Nanobody substitutions against a HepT-like domain-containing protein from Cyanophyceae

Target: MKIVLDQIDSIPEIASSPALASYINDFYKGCERISEVVAVTLDESLPQGKNWHQLLLNQVANTGDDRPPLWSQSLFLELDQYRKFRHLVLHTYSVDLDAKRVQELAYNLEPVFLKIKEDIVIFNAWLADASFQE

Starting nanobody, numbered sequentially along the chain: DVQLVESGGGVVQPGGSLRLSCVASGYSISNARVGWYRQAPGKEREKVAHIAKSNSTKYADSAKGRFTISRDESKNTVYLQMNSLRPEDTAAYYCRAVDLLILEAYWGQGTLVTVSS

Modelled complex:
Amino acid sequence: MKIVLDQIDSIPEIASSPALASYINDFYKGCERISEVVAVTLDESLPQGKNWHQLLLNQVANTGDDRPPLWSQSLFLELDQYRKFRHLVLHTYSVDLDAKRVQELAYNLEPVFLKIKEDIVIFNAWLADASFQE
Amino acid sequence: DVQLVESGGGVVQPGGSLRLSCVASGYSISNARVGWYRQAPGKEREKVAHIAKSNSTKYADSAKGRFTISRDESKNTVYLQMNSLRPEDTAAYYCRAVDLLILEAYWGQGTLVTVSS
Repeated sequence: MKIVLDQIDSIPEIASSPALASYINDFYKGCERISEVVAVTLDESLPQGKNWHQLLLNQVANTGDDRPPLWSQSLFLELDQYRKFRHLVLHTYSVDLDAKRVQELAYNLEPVFLKIKEDIVIFNAWLADASFQE
Repeated sequence: DVQLVESGGGVVQPGGSLRLSCVASGYSISNARVGWYRQAPGKEREKVAHIAKSNSTKYADSAKGRFTISRDESKNTVYLQMNSLRPEDTAAYYCRAVDLLILEAYWGQGTLVTVSS
């Protein structure tokens, strides 16, 4: 997963909000693809219906059958903010996004990404050595 | 090229036993989480049992006390010992292996178990 936070800060303000919104959307979509792989492969269950994005994030942030959470609870709370933003962008035709909110989410991308890497390291350690989970 | 091949299915009377085998090739089951699943006609596929990389086991309520899943790493094989079989156990049985190193799942083609008098 790739983050370009220094480049985000250098984007001209007039062009920043649409470009930042696109980066935020793609950032969350990447996290969601990881969540889908875990759900399909380990849980053998992928949520359906109009709320499936919320249900998927909740599913992988909880202990599954014979697996730990993919995302820690603290990271889940952060990711849920990005999910909600992506939902707003996808389900409104208004491009009058709150520029302050967009910039806040973009500013927090690097700390959230570092936390994602930490949680993925822990999850990958479990994958490699499931014998220690008991 | 990963393959899973189930065998050991057949026709058996109620109360009888069968031992299913799932032989893996192109992939080592020592790094796998492996499960047995079944699908009766007109029903959804359901998990019967699984064995984790640690060899910890879990069973569906319908299988507890009657079925035993085990692993033989020297033969790259996972077994399902099914005892005290009932007509309700009639189904196609499939094994599914998850390669925990790459997080990919593989299915076998299935073996048919029929429990009838």

All structures and effects described here are computed predictions rather than measurements.

1. N31R (CDR1) with L103V (CDR3) is predicted to destabilize the complex relative to the parent, the best design so far and initially the starting nanobody. N31 has no steady contact, whereas L103 rests against V37, T41 and L42 of a target helix. The mutant has no reliable pose, possibly because valine is too short for this largely nonpolar patch.

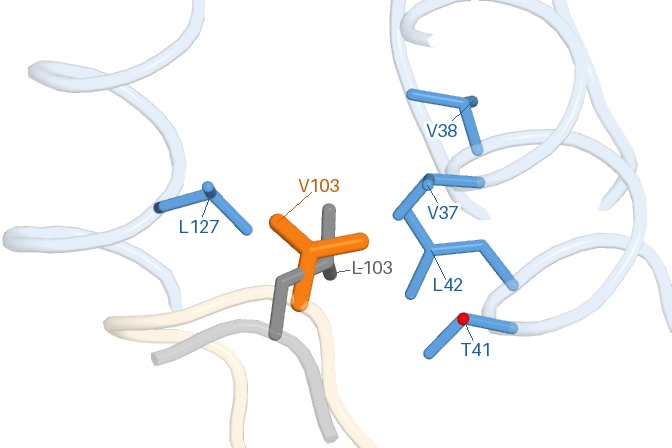
L103V near target V37, T41 and L42, with the old side chain gray, the new one orange and target residues blue. In every panel, a dashed line is a polar contact in that particular model; the text counts only contacts that most of the models share.

2. Computed binding goes down with R33Y (CDR1) and S54T (CDR2). R33 forms a salt bridge with target loop residue D66, and S54 only grazes target A130 and S131. Tyrosine cannot supply the positive charge, a plausible cost, although the mutant's placement is uncertain and neither substitution is isolated.

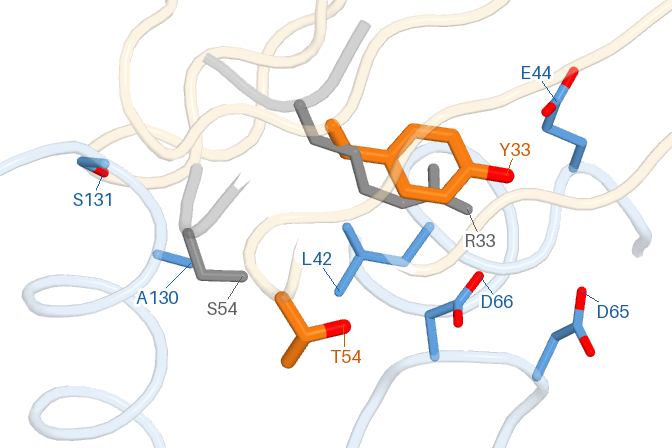
R33Y and S54T with target D65, D66, A130 and S131.

3. The CDR2 mutant A52Y/K53F underperforms in silico. A52 lies at the edge of contact with target D66, and K53 hydrogen-bonds to the backbone of target A128. Phenylalanine cannot donate that bond, and two rings may crowd the loop, but no dependable pose shows whether they do.

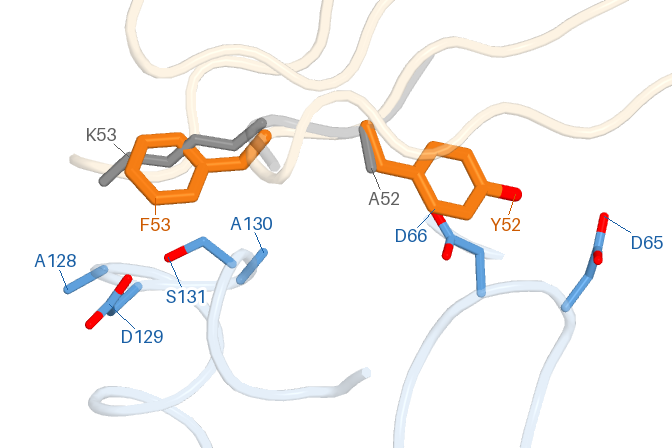
A52Y and K53F laid onto the parent's pose, near target D66 and A128.

4. A52R (CDR2) with L103G (CDR3) is predicted to be damaging. Arginine might be expected to suit nearby target D66, but glycine removes the entire side chain that covers target V37, T41 and L42. The mutant cannot be placed with confidence, and the arginine's own effect is unknown.

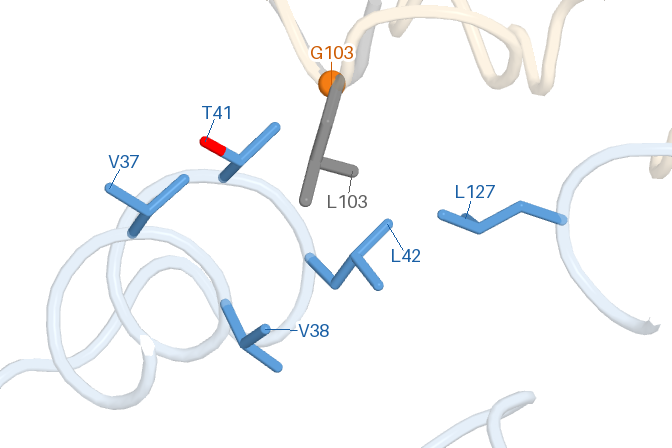
L103G laid onto the parent's pose, beside target V37, T41 and L42.

5. Computed binding falls for the CDR3 pair R96Q/L103N. R96 packs against target E44, forms a salt bridge with it and hydrogen-bonds to the backbone of target T41. Glutamine lacks the charge, while asparagine offers a polar amide to the patch that leucine covered. Either could explain why no clear pose emerges.

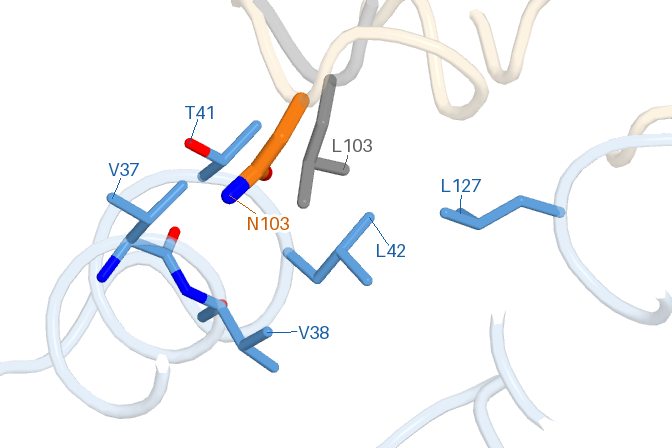
L103N laid onto the parent's pose, beside target V37, T41 and L42.

6. A32L (CDR1) with S54N (CDR2) is predicted to be tolerated, with little net change. Position 32 makes no steady contact as either residue. N54 reaches further than serine, packing on target Q133 and E134 and hydrogen-bonding to the Q133 backbone. The pose shifts: nanobody R33 and K47 gain salt bridges to target E134 and D66, respectively, and A52 meets E134, but H50 loses its bond to D66 and V98 leaves target T41. Gains and losses appear to cancel, and the parent is retained.

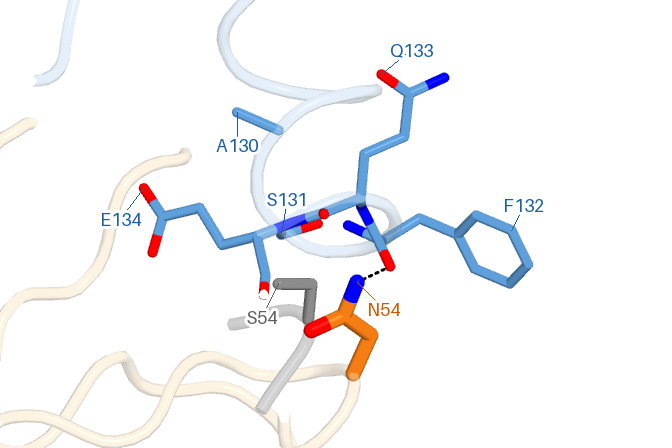
S54N with target residues A130 through E134.

7. K53N (CDR2) with R96S (CDR3) is predicted to destabilize the complex. Two long, positive side chains become short and neutral, probably sacrificing the bond to the target A128 backbone and the salt bridge to target E44. With no trustworthy pose, their contributions cannot be separated.

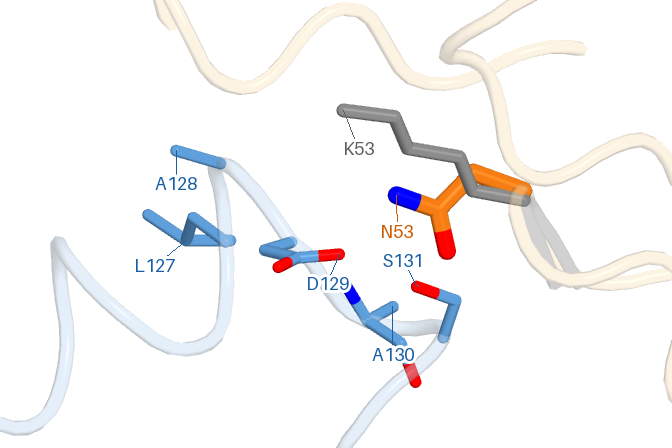
K53N laid onto the parent's pose, near target L127 through S131.

8. The mutant R33H (CDR1) with H50V (CDR2) underperforms in silico. Both original residues engage target D66, R33 by a salt bridge and H50 by packing and a hydrogen bond. Histidine is mostly uncharged and valine's side chain cannot hydrogen-bond, so the lack of a reliable pose may reflect poorer partners for this aspartate.

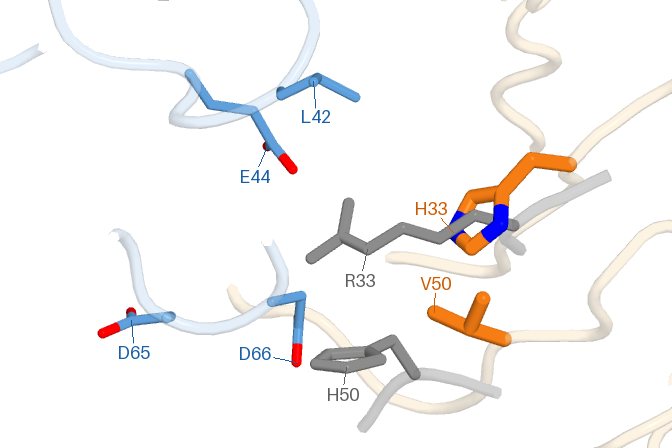
R33H and H50V with target E44, D65 and D66.

9. E104R (CDR3) leaves computed binding essentially unchanged, and the parent stays. Glutamate and arginine both merely brush target T41, suggesting that charge matters little at this peripheral position.

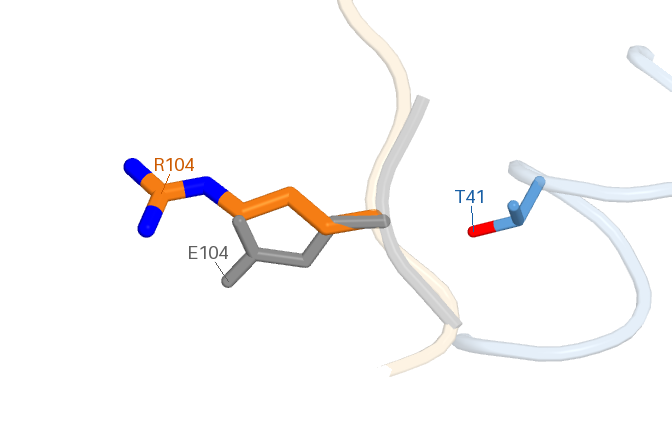
E104R beside target T41.

10. L103V (CDR3) alone is predicted to be damaging, and no convincing pose remains. Valine is still hydrophobic, but it is one carbon smaller and branches closer to the backbone. Spanning target V37, T41 and L42 therefore seems to require leucine's reach. This substitution could by itself account for the first mutant's decline.

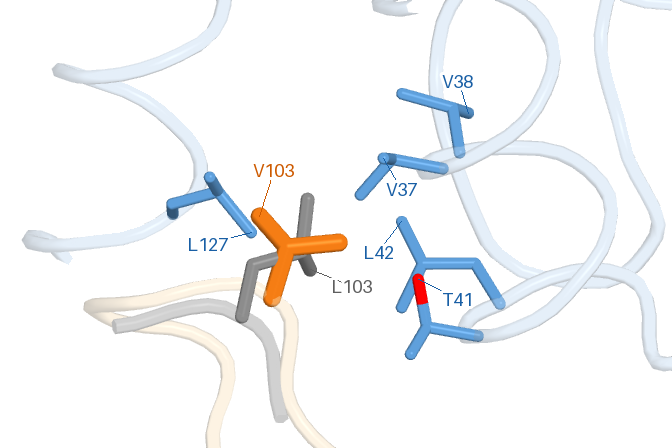
L103V with target V37, T41, L42 and L127.

11. H50K (CDR2) is predicted to stabilize the complex and becomes the parent. Histidine's packing and hydrogen bond at target D66 give way to a salt bridge with target D65, and nanobody K53 gains packing on target A130. A flexible, fully charged side chain apparently suits this acidic loop better.

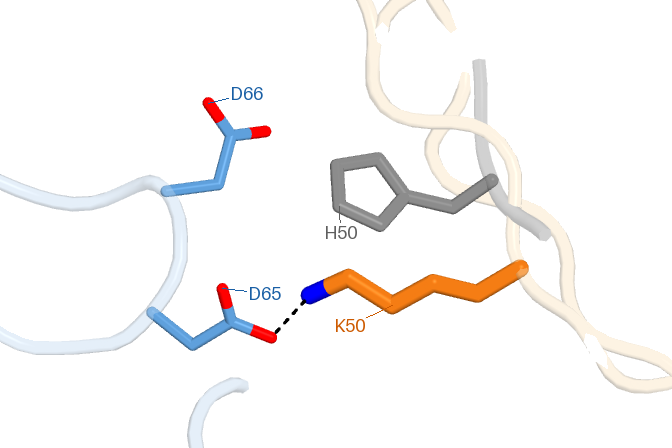
H50K with target D65 and D66.

12. Against the new parent, computed binding goes down with L103V/E104R in CDR3, and the pose is unresolved. Alone, E104R was neutral and L103V unfavorable, so weaker packing on target V37, T41 and L42 is the likelier cause.

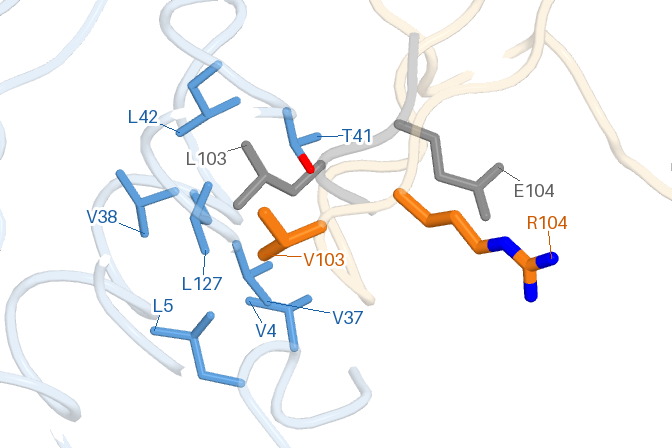
L103V and E104R with target V4, L5, V37, T41 and L42.

13. N31R (CDR1) with L103V (CDR3) also underperforms in silico when combined with K50. In this parent, N31 packs on target Q133 and hydrogen-bonds to its backbone, so both substitutions disturb existing contacts. The mutant lacks a credible pose, as L103V did alone, leaving the effect of R31 unclear.

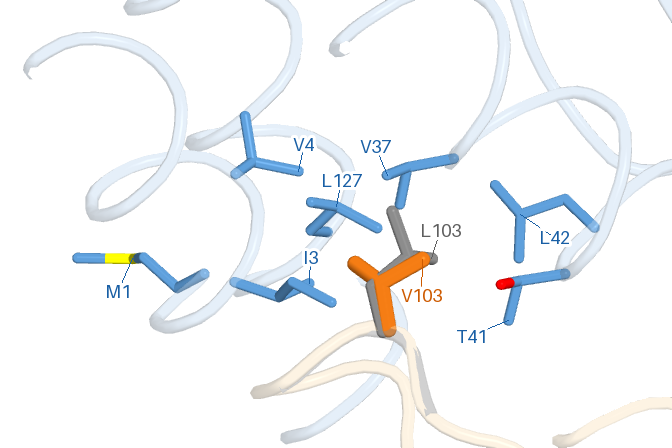
L103V with target M1, I3, V4, V37, T41 and L42.

14. The CDR2 pair A52E/K53P is predicted to be advantageous and is carried forward. K53 packed on target W126 and A130, whereas P53 sits against A130 and S131. Nanobody L101 and L103 gain packing on target A128 and L127, respectively. However, E52 brings a like charge close to target D66, K50 and K58 lose their salt bridges to target D65, and R33 loses a bond to the target L42 backbone. Better nonpolar packing may outweigh these costs.

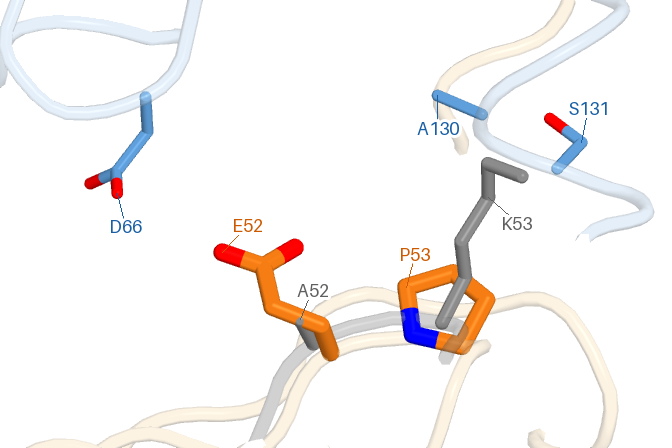
A52E and K53P near target D66, A130 and S131, with the old binder laid onto the new pose.

15. Computed binding drops sharply with L100I/L103R in CDR3. L100 packs on target L127 and A130, and L103 now covers target V37, T41, L42 and L127. Isoleucine alters the shape of one contact, while arginine drives a charge into the other, largely nonpolar one. The latter seems more disruptive, but there is no reliable pose to confirm it.

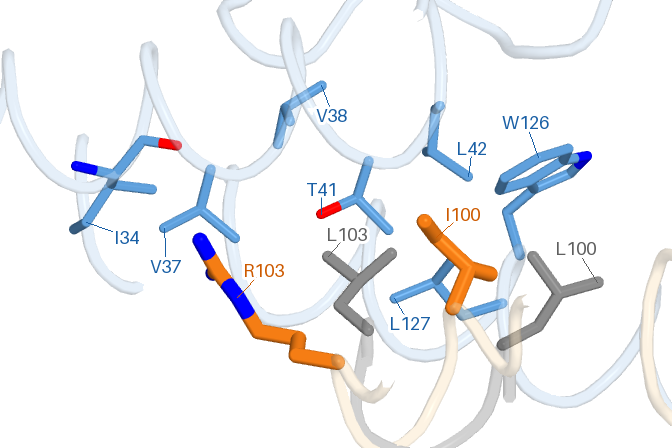
L100I and L103R laid onto the parent's pose, near target V37, T41, L42 and L127.

16. N31R (CDR1) with D99R (CDR3) outperforms the parent in silico and replaces it. N31 packed on target S131 and F132, while R31 packs on F132 alone. Position 99 has no steady contact before or after. Nanobody L101 exchanges packing on S131 for a hydrogen bond from its backbone to that residue. These small changes do not clearly explain the gain, although added positive charge may suit the acidic target surface.

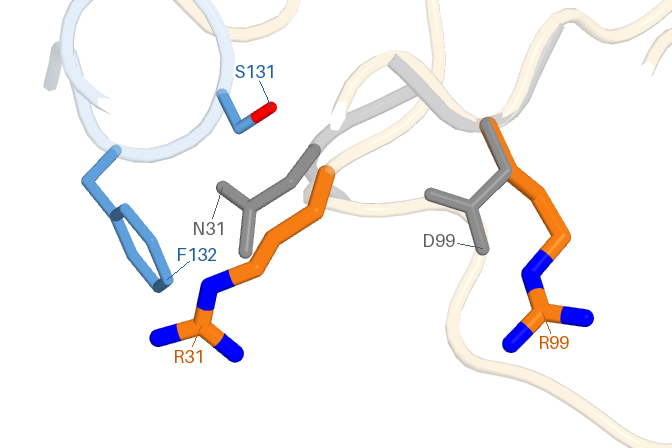
N31R and D99R with target S131 and F132.

17. The CDR2 reversion P53K is predicted to destabilize the complex strongly. Lysine hydrogen-bonds to the target W126 backbone in place of proline's packing on A130 and S131. Nanobody K50 switches from target D66 to D65, and R33 gains bonds to the target L42 and D65 backbones, but S54 and L100 lose packing on target Q133 and A130, respectively. This single change shows that proline matters here, perhaps because its compact, rigid ring seats the loop against the helix.

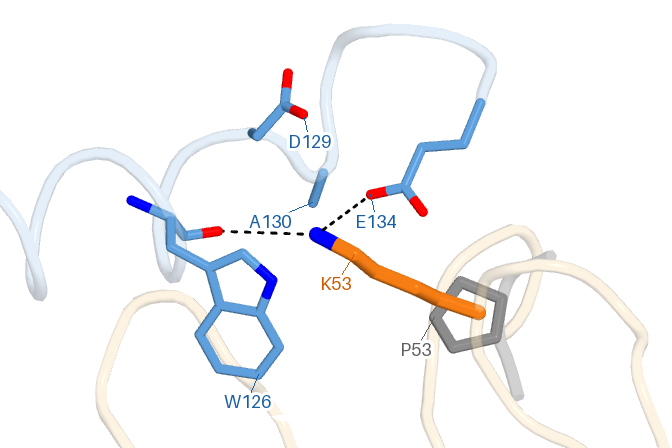
P53K near target W126, D129, A130 and E134, with the old binder laid onto the new pose.

18. K50H (CDR2) with L100V (CDR3) is predicted to be severely damaging. The K50 salt bridge to target D66 dwindles to a glancing contact, and V100 packs on target L127 instead of A130. Nanobody R33 moves its hydrogen bond from the target D66 backbone to that of L42, and K58 gains packing on D66. The lost charge fits the earlier benefit of H50K, though the shorter valine may contribute.

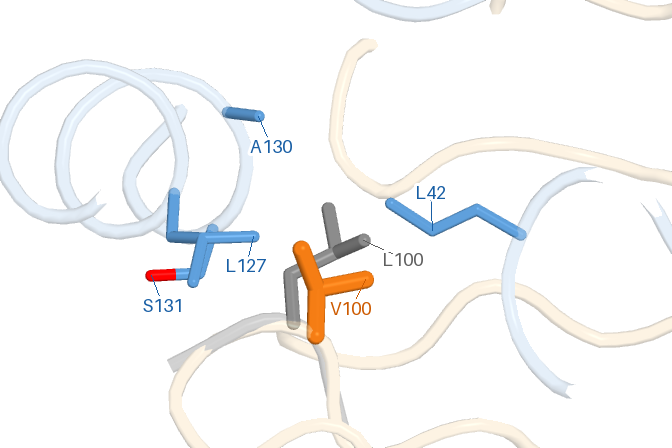
L100V with target L42, L127, A130 and S131.

The best design is mutant 16, which carries N31R, H50K, A52E, K53P and D99R. It far outperforms the starting nanobody in silico, and its predicted interface is of moderate confidence.

Final nanobody: DVQLVESGGGVVQPGGSLRLSCVASGYSISRARVGWYRQAPGKEREKVAKIEPSNSTKYADSAKGRFTISRDESKNTVYLQMNSLRPEDTAAYYCRAVRLLILEAYWGQGTLVTVSS

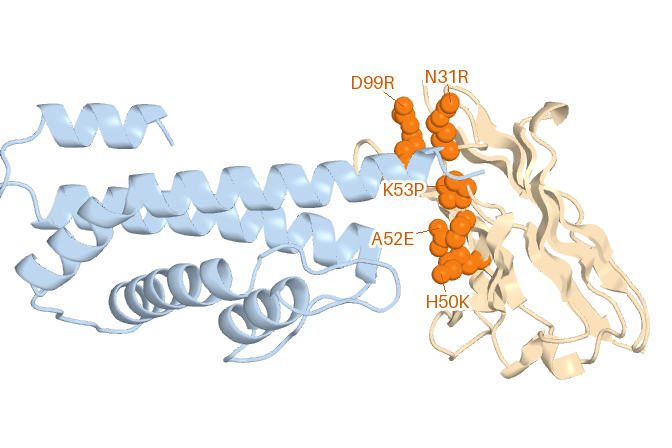
The final complex, with the target pale blue, the nanobody pale orange and side chains that differ from the start as orange spheres.

The predictions favor a binder that combines nonpolar packing on the target's helices with positive charges at its acidic loops. Leucine is preferred at nanobody position 103, covering target V37, T41, L42 and L127. Every mutant with a smaller, polar or charged residue there fares worse, although only valine is tested alone. Along target A128 to F132, proline is favored over lysine at nanobody position 53, accompanied by packing from L100, L101 and R31.

At target D66, the predictions favor lysine at nanobody position 50, with R33 bonding to the target backbone. Target E44 is held by nanobody R96, Y37 and K47. Removing the charge from R33 or R96 is best avoided, though the evidence comes from paired substitutions, as it does against tyrosine or arginine at position 52. E52, R31 and R99 are retained without individual evidence of benefit, and nanobody positions 32, 54 and 104 appear to tolerate some change.